# Changing a minibinder against a VOC domain-containing protein

An aspartate on a helix of this VOC domain-containing protein places a negative charge beside a stretch of small, nonpolar alanines and prolines. A 77-residue minibinder is modelled across this site. All structures and changes in binding described here come from computer predictions, not measurements.

Target: MAYYETNPRRNSLLGHLSFGVKSMSTCEPFYDAILAPFGIVQVFRNAPRSSAATTCGWGYGSSEPFTLFESPEAAPHGKRTHLAFNAPSRVAVKSFYEAALKNGGTSDGEPGLRTLYGENYYACFVFDPEGHRLEAVFQDPEAEQQ

Starting binder: MKELSPEEKERLRQVILDFVAKSSDPSFRAKSREILARFPKGNQLAYYALLVYYYGKEEGADEESLAEFKRKVDEIT

Backbone model:
């Protein structure tokens, strides 16, 4: 049995991603809003009373592939760095974009085809309230969009 | 968005489920029921309602039905 070929945890290159934000009170509702159209829920929240960081995780079931922690030292990664979320549909890409703009994000590219990246590459780009650059992308064949 | 009471969250969930039930896509209906049962927060429900609105529009729901859905969601949130 080939471990790497049959292991569902090997379906994507990245197993888990986390980064810091300066204000969880600002960022938590933003990520709740933009990930809800994907059916992604907050599955973890820890707000300790000590100097330990407030942490929020989003995912599905018992998986939490995306986590934020609150840190006064947090800063956006560089201008050319971004995180792309896999959206389940083009409608979800549009909903992600609108949710971002309504919750303190700013546009870096409206939902639309990016055929330079692939025939079915449908994406949008936003900054979160702290300047982290995000992408939502759906790139399955167009027939699935009916 | 304001924090919703448990009763308001249940009302919002039901508003969304009622509209989803009109979809001709059985996979969308089934997936939406599963997702809505798992959201603990009112803003998560509200932004899933945004997806449902756009999907209803893509399926050709009439403008009166879409507007009524949006109004019901806005009244709670």
């Amino acid at each position: 049995m080939a471990y790497y070929e049959t292991n569902p945890r090997r379906n994507s290159l990245l197993g888990h991603l986390s980064f810091g934000v300066k204000s969880m009170s600002t960022c938590e509702p933003f990520y709740d809003a933009i990930l809800a159209p994907f059916g992604i829920v907050q599955v973890f929240r820890n707000a300790p009373r000590s100097s330990a960081a407030t942490t929020c995780g989003w995912g599905y079931g018992s998986s939490e592939p995306f986590t934020l922690f609150e840190s006064p030292e947090a800063a956006p990664h560089g201008k050319r760095t971004h995180l792309a979320f896999n959206a389940p549909s083009r409608v979800a890409v549009k909903s992600f974009y609108e949710a971002a703009l309504k919750n303190g994000g700013t546009s870096d590219g409206e939902p639309g085809l990016r055929t330079l990246y692939g025939e079915n590459y449908y994406a949008c780009f936003v900054f979160d309230p702290e300047g982290h650059r995000l992408e939502a992308v759906f790139q399955d064949p167009e027939a699935e969009q009916q | 968005m304001k924090e919703l009471s448990p009763e308001e969250k249940e009302r919002l969930r039901q508003v969304i489920l009622d509209f989803v039930a009109k979809s001709s896509d059985p996979s969308f209906r089934a997936k939406s029921r599963e997702i809505l049962a798992r959201f603990p927060k009112g803003n998560q429900l509200a932004y899933y309602a945004l997806l449902v609105y756009y999907y209803g529009k893509e399926e050709g729901a009439d403008e009166e039905s879409l507007a009524e859905f949006k109004r019901k969601v806005d009244e709670i949130t």

Each mutant is compared with the reference, the best design so far, which stays in place unless a replacement is stated. Changed positions always belong to the binder.

## K to W at position 31, L to W at position 51

Q: K31 in the second helix grazes target Y60, while L51 in the third packs against target P37, V91 and A92. Are two tryptophans worth trying?

A: Probably not; binding is predicted to fall sharply. No reliable docking emerges. Tryptophan may be too bulky for the patch around L51, though either change could be responsible.

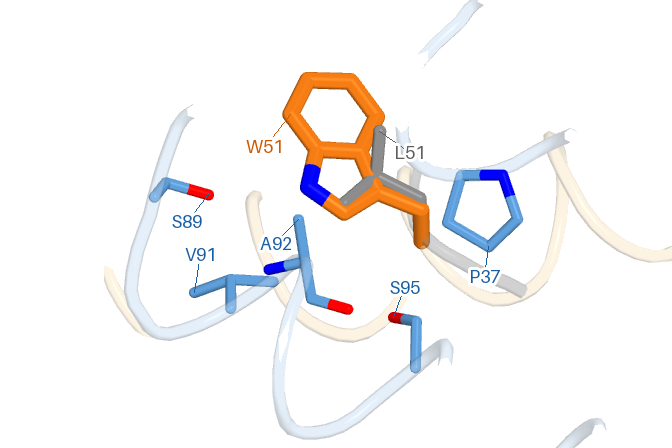
L to W at position 51 near target P37, V91 and A92, with the old side chain gray, the new one orange and target residues blue. Each close-up shows one of several predicted models, with close polar atoms joined by dashes; some don't hold up in repeat predictions, and the text doesn't count them.

## L to P at position 50, E to R at position 58

Q: In the third helix, L50 rests on target S95 and E98, and E58 brushes target V91 and Q145. Is this pair expected to strengthen binding?

A: No, predicted binding is far weaker. The complex becomes uncertain. Proline lacks the backbone hydrogen a helix needs, making it a plausible cause, but the charge reversal is not tested alone.

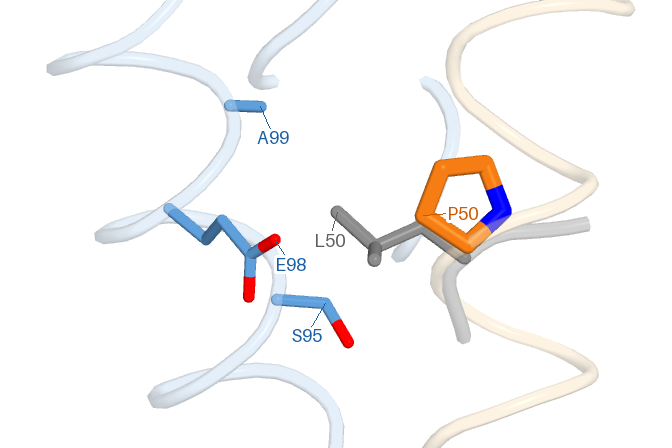
L to P at position 50, overlaid on the earlier pose, near target S95, E98 and A99.

## N to R at position 43, L to G at position 50

Q: N43, early in the third helix, lightly touches target P29, D32 and A33; L50 lies against target S95 and E98. I can only afford improvements. Does this mutant qualify?

A: It doesn't; predicted binding drops steeply. The binder has no dependable placement. Glycine may loosen the helix, and arginine may crowd its neighbors.

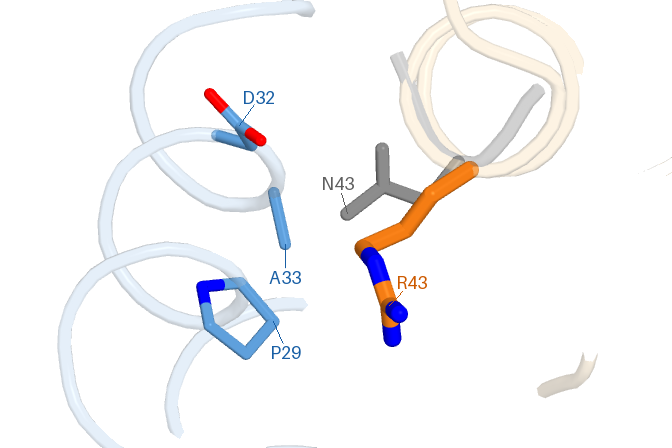
N to R at position 43 beside target P29, D32 and A33.

## K to Q at position 41, Y to R at position 47

Q: Loop residue K41 forms salt bridges with target E28 and D32 and hydrogen-bonds to target Q42. Y47, in the third helix, packs against target A33, A99, K102 and N103, hydrogen-bonding to the last. Is this mutant predicted to out-bind the reference?

A: No, it is predicted to fall far short. No convincing complex forms. Glutamine cannot make salt bridges, and arginine puts charge where a ring sat; either could be costly.

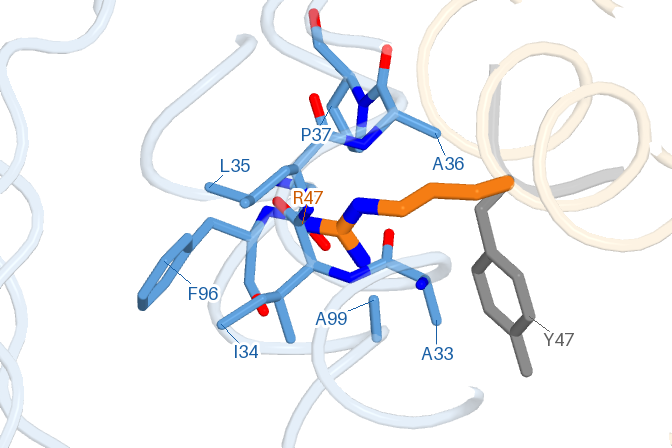
Y to R at position 47, overlaid on the earlier pose, near target A33, A36 and A99.

## L to A at position 50, L to F at position 51

Q: L50 contacts target S95 and E98; L51 covers target P37, V91 and A92. Is shrinking one and enlarging the other worthwhile?

A: Not for binding; little change is expected. The binder shifts, A50 makes no lasting contact, and F51 adds target S95 to the leucine's partners. Binder N43 gains a hydrogen bond to target D32, while binder Y54 leaves target V91. Gains and losses may cancel.

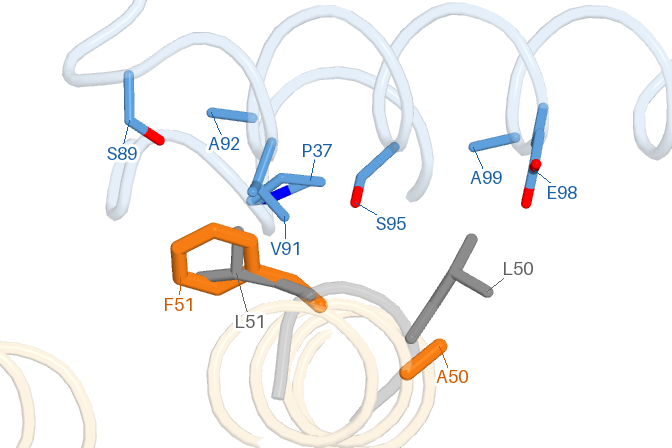
L to F at position 51 and L to A at position 50, near target P37, V91, S95 and E98.

## R to V at position 38, Y to V at position 47

Q: R38 in the second helix leans on target Y60, and Y47 spans target A33, A99, K102 and N103. Are valines expected to strengthen binding?

A: No, they are predicted to weaken it greatly. The docking is unreliable. Valine has neither the tyrosine's reach nor its hydroxyl, a likely problem, although losing R38 may contribute.

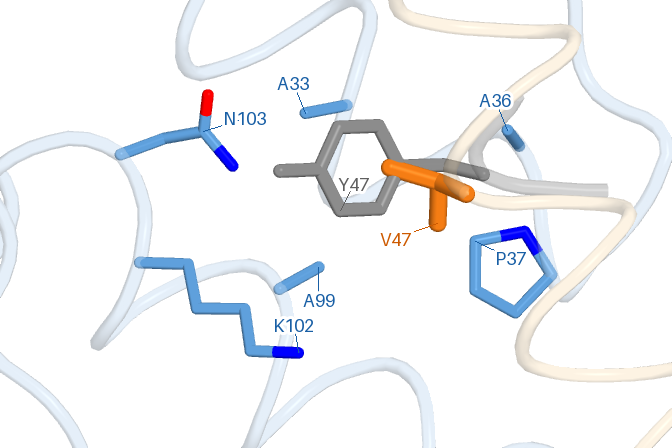
Y to V at position 47 among target A33, A99, K102 and N103.

## L to F at position 51, Y to Q at position 55

Q: L51 sits on target P37, V91 and A92, and Y55, a turn further along, skims target V91. Does this pair earn a place on a budget reserved for improvements?

A: It does; predicted binding goes up, and this mutant becomes the reference. F51 again reaches target S95, while Q55 still only skims. Binder Q44 gains hydrogen bonds to the target backbone at D32 and I40, though binder L50 and Y54 lose some packing. The ring may fill the patch better, but it only tied alongside A50, so the credit stays with the pair.

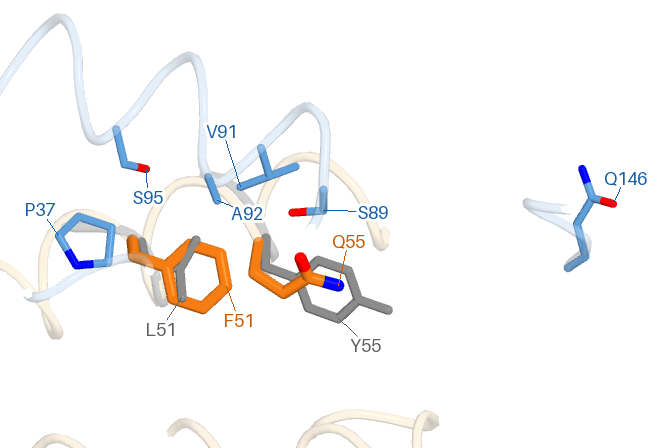
L to F at position 51 and Y to Q at position 55, near target P37, V91, A92 and S95.

## Q to L at position 55, E to S at position 58

Q: Q55 grazes target V91, and E58 now packs against it. Can this mutant beat the reference?

A: No, it falls short in the prediction. L55 packs on target V91 while S58 hardly reaches it. The contact merely changes hands, and serine's weak preference for helices may add a cost.

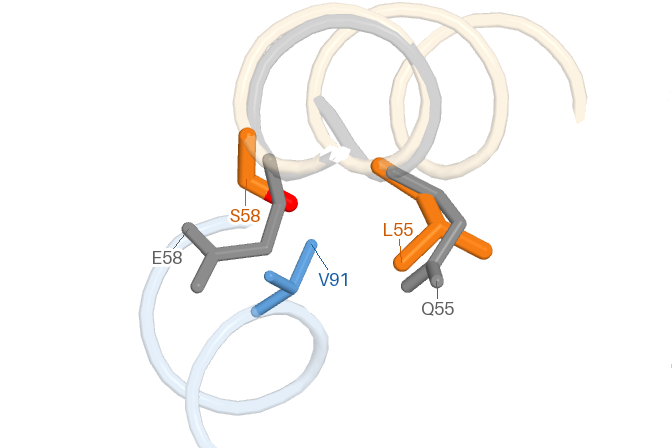
Q to L at position 55 and E to S at position 58 beside target V91.

## K to R at position 41, Y to F at position 48

Q: K41 pairs with target E28 and D32 and hydrogen-bonds to target Q42; Y48, in the third helix, brushes target A36 and P37. Are these conservative changes worth making?

A: Probably not; a large loss of binding is predicted. R41 keeps both salt bridges but loses the hydrogen bond and approaches target R45, another positive charge. F48 grazes only target A36. Repulsion may explain the drop, though the missing hydroxyl could also matter.

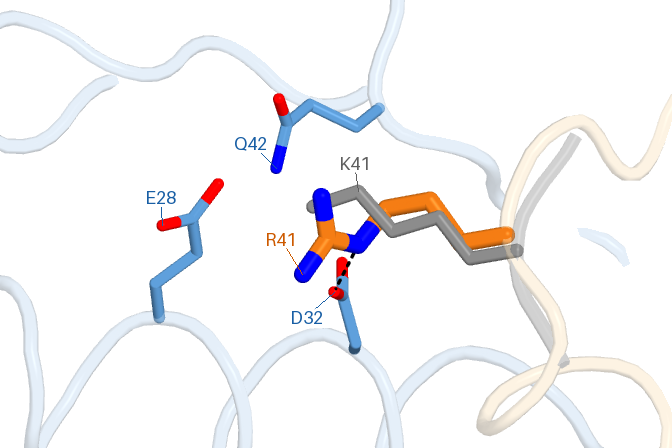
K to R at position 41 with target E28, D32 and Q42.

## F to Y at position 51, Y to I at position 54

Q: F51 covers target P37, V91, A92 and S95, and Y54 on the same helix lies against target E98. Is this pair predicted to strengthen binding?

A: No, the changes are predicted to be about neutral. Y51 keeps the same partners, suggesting room for a hydroxyl, and I54 trades target E98 for V91 and S95. Binder Y48 settles on target P37 and binder E58 pairs with target K94, without net benefit.

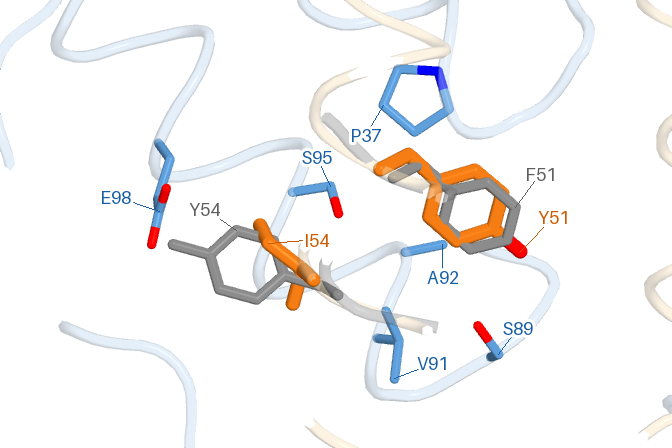
F to Y at position 51 and Y to I at position 54, near target P37, V91, S95 and E98.

## I to V at position 35, R to K at position 38

Q: In the second helix, I35 packs on target G39, and R38 now only brushes target V41 and Y60. If I pay only for improvements, does this mutant qualify?

A: It doesn't; predicted binding is flat. Both replacements keep those contacts, although binder Q44 loses its backbone bond to target D32. Similar chemistry seems sufficient here.

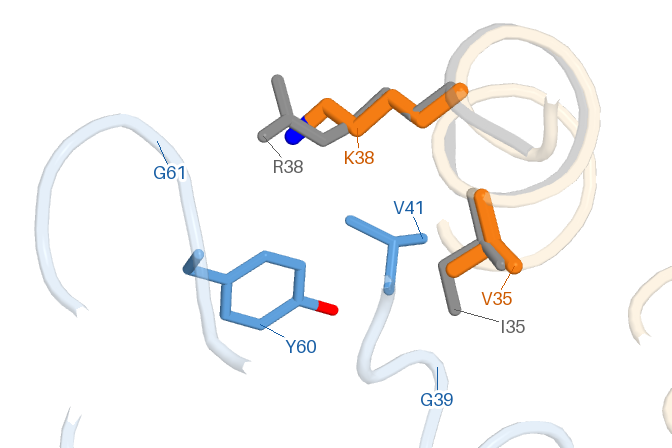
R to K at position 38 and I to V at position 35, near target G39, V41 and Y60.

## K to D at position 41, Y to Q at position 48

Q: K41 bridges target E28 and D32, while Y48 lightly meets target A36 and P37. Can this mutant outdo the reference?

A: No, its predicted binding is much weaker. No trustworthy placement is found. Aspartate would face two negative charges, so repulsion is likely, with any effect of Q48 unresolved.

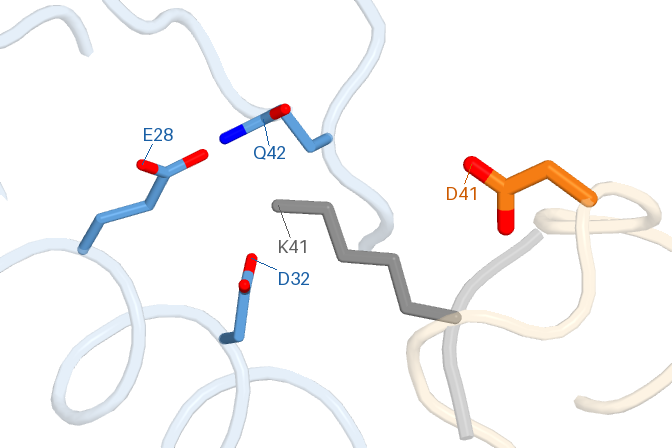
K to D at position 41, overlaid on the earlier pose, with target E28, D32 and Q42.

## N to I at position 43, Y to R at position 47

Q: N43 skims target P29, D32 and A33; Y47 packs between target A33, A99, K102 and N103. Is this combination worth a try?

A: Probably not; binding is expected to fall steeply. The docking is again uncertain. Every mutant that removes Y47 has fared this way, which points toward the lost ring.

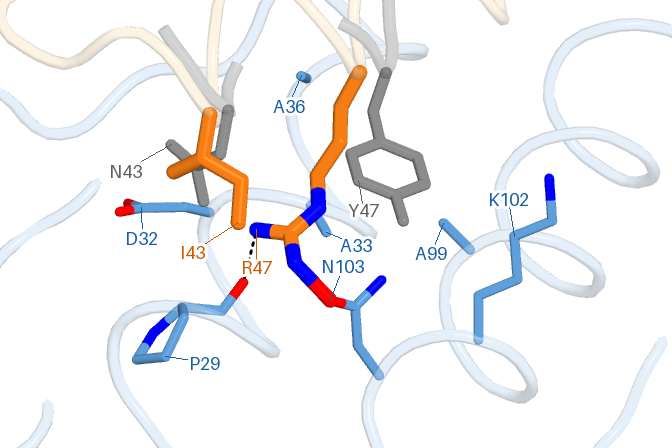
Y to R at position 47 and N to I at position 43, near target P29, A33, A99 and N103.

## L to H at position 50, F to Y at position 51

Q: L50 now loosely touches target S95, E98, A99 and K102, while F51 covers target P37, V91, A92 and S95. Is binding expected to strengthen?

A: No, it is predicted to weaken a great deal. Y51 holds its contacts, but H50 grazes only target E98. Binder Y47 loses packing on target N103, and binder Y54 on target E98. Since Y51 was tolerated earlier, histidine is the likelier cause.

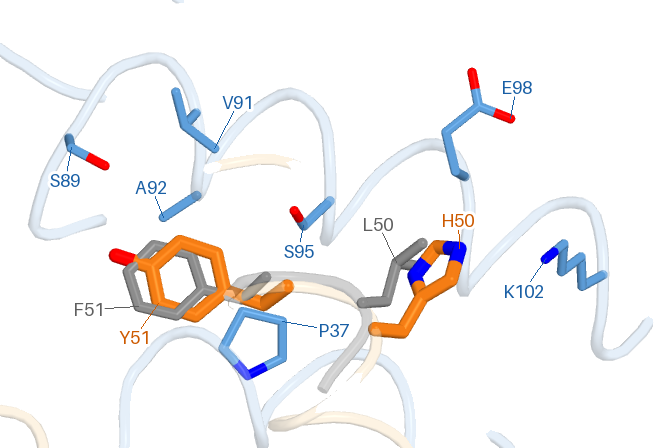
F to Y at position 51 and L to H at position 50, near target P37, V91, S95 and E98.

## N to I at position 43, E to A at position 58

Q: N43 makes glancing contact with target P29, D32 and A33, and E58 rests on target V91. Does this pair merit funds set aside for improvements?

A: It does; predicted binding rises, making this the new reference. I43 packs against all three residues, while A58 hardly touches target V91 and binder Q44 loses its backbone bonds. Isoleucine plausibly suits the nonpolar proline and alanine, though helix-friendly A58 may also help.

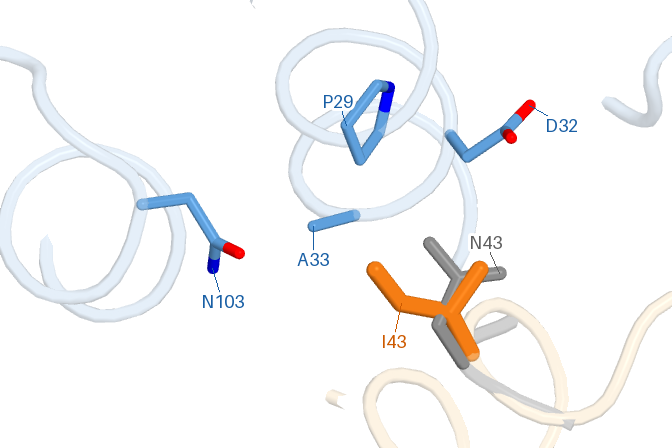
N to I at position 43 with target P29, D32 and A33.

## R to D at position 38, I to M at position 43

Q: R38 brushes target V41 and Y60; I43 fits against target P29, D32 and A33. Is this mutant expected to out-bind the reference?

A: No, it is predicted to trail badly. D38 keeps the light contacts, but M43 only grazes target P29, D32 and N103. Flexible methionine may fit less snugly, and the added negative charge may also hurt.

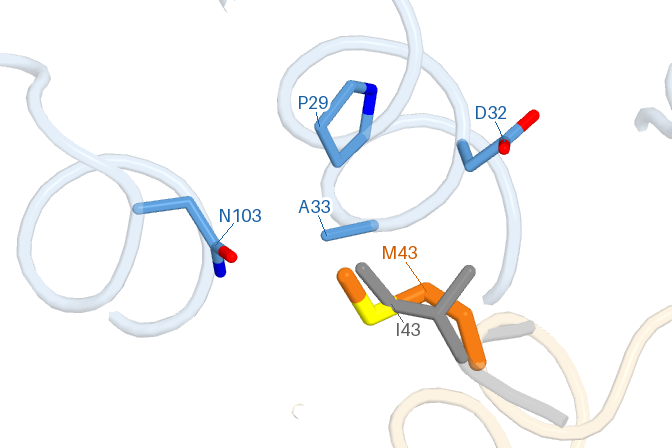
I to M at position 43 near target P29, D32, A33 and N103.

## D to N at position 25, Q to E at position 55

Q: Loop residue D25 just reaches target Q146, and Q55 skims target V91. Is moving the negative charge worthwhile?

A: Probably not; binding is predicted to fall. N25 has no stable contact, and E55 packs on target V91. A charge against valine may be unfavorable, but the contacts give no clear explanation.

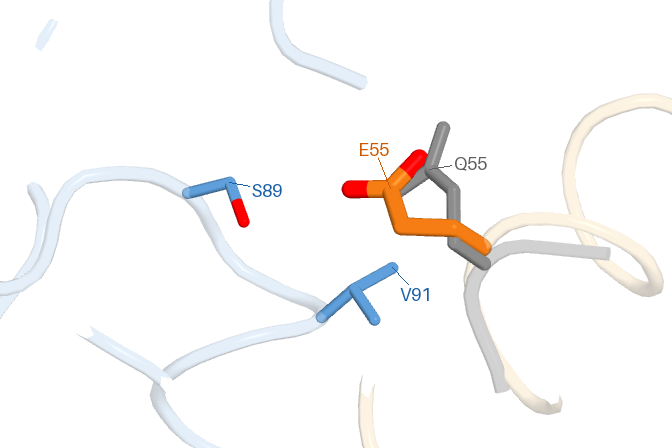
Q to E at position 55 near target S89 and V91.

## The resulting design

The best design carries N to I at position 43, L to F at 51, Y to Q at 55 and E to A at 58. It is predicted to bind far better than the start, with a confidently modelled interface.

Final binder: MKELSPEEKERLRQVILDFVAKSSDPSFRAKSREILARFPKGIQLAYYALFVYYQGKAEGADEESLAEFKRKVDEIT

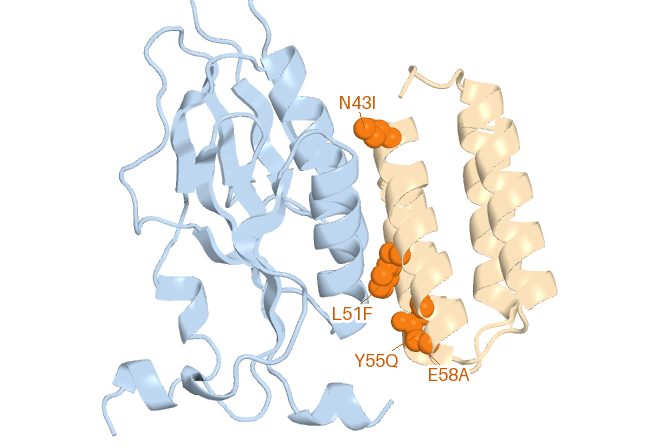
The final complex, with the target pale blue, the binder pale orange and side chains that differ from the start as orange spheres.

## What this target wants

The predictions favor lysine at binder position 41, facing target E28 and D32, and tyrosine at 47, between target A33, A99, K102 and N103. They also favor isoleucine at 43 against target P29 and A33, and phenylalanine, or perhaps tyrosine, at 51 over target P37, V91 and A92. Binder I35, F39, Q44, L50 and Y54 supply supporting contacts.

Because changes came in pairs, the cautions are inferences: avoid replacing binder K41, even with arginine, or removing Y47, and avoid proline, glycine or histidine at 50, tryptophan at 51, and methionine or arginine at 43. Closer packing on target V91 from position 55 brings no predicted gain in either mutant that achieves it.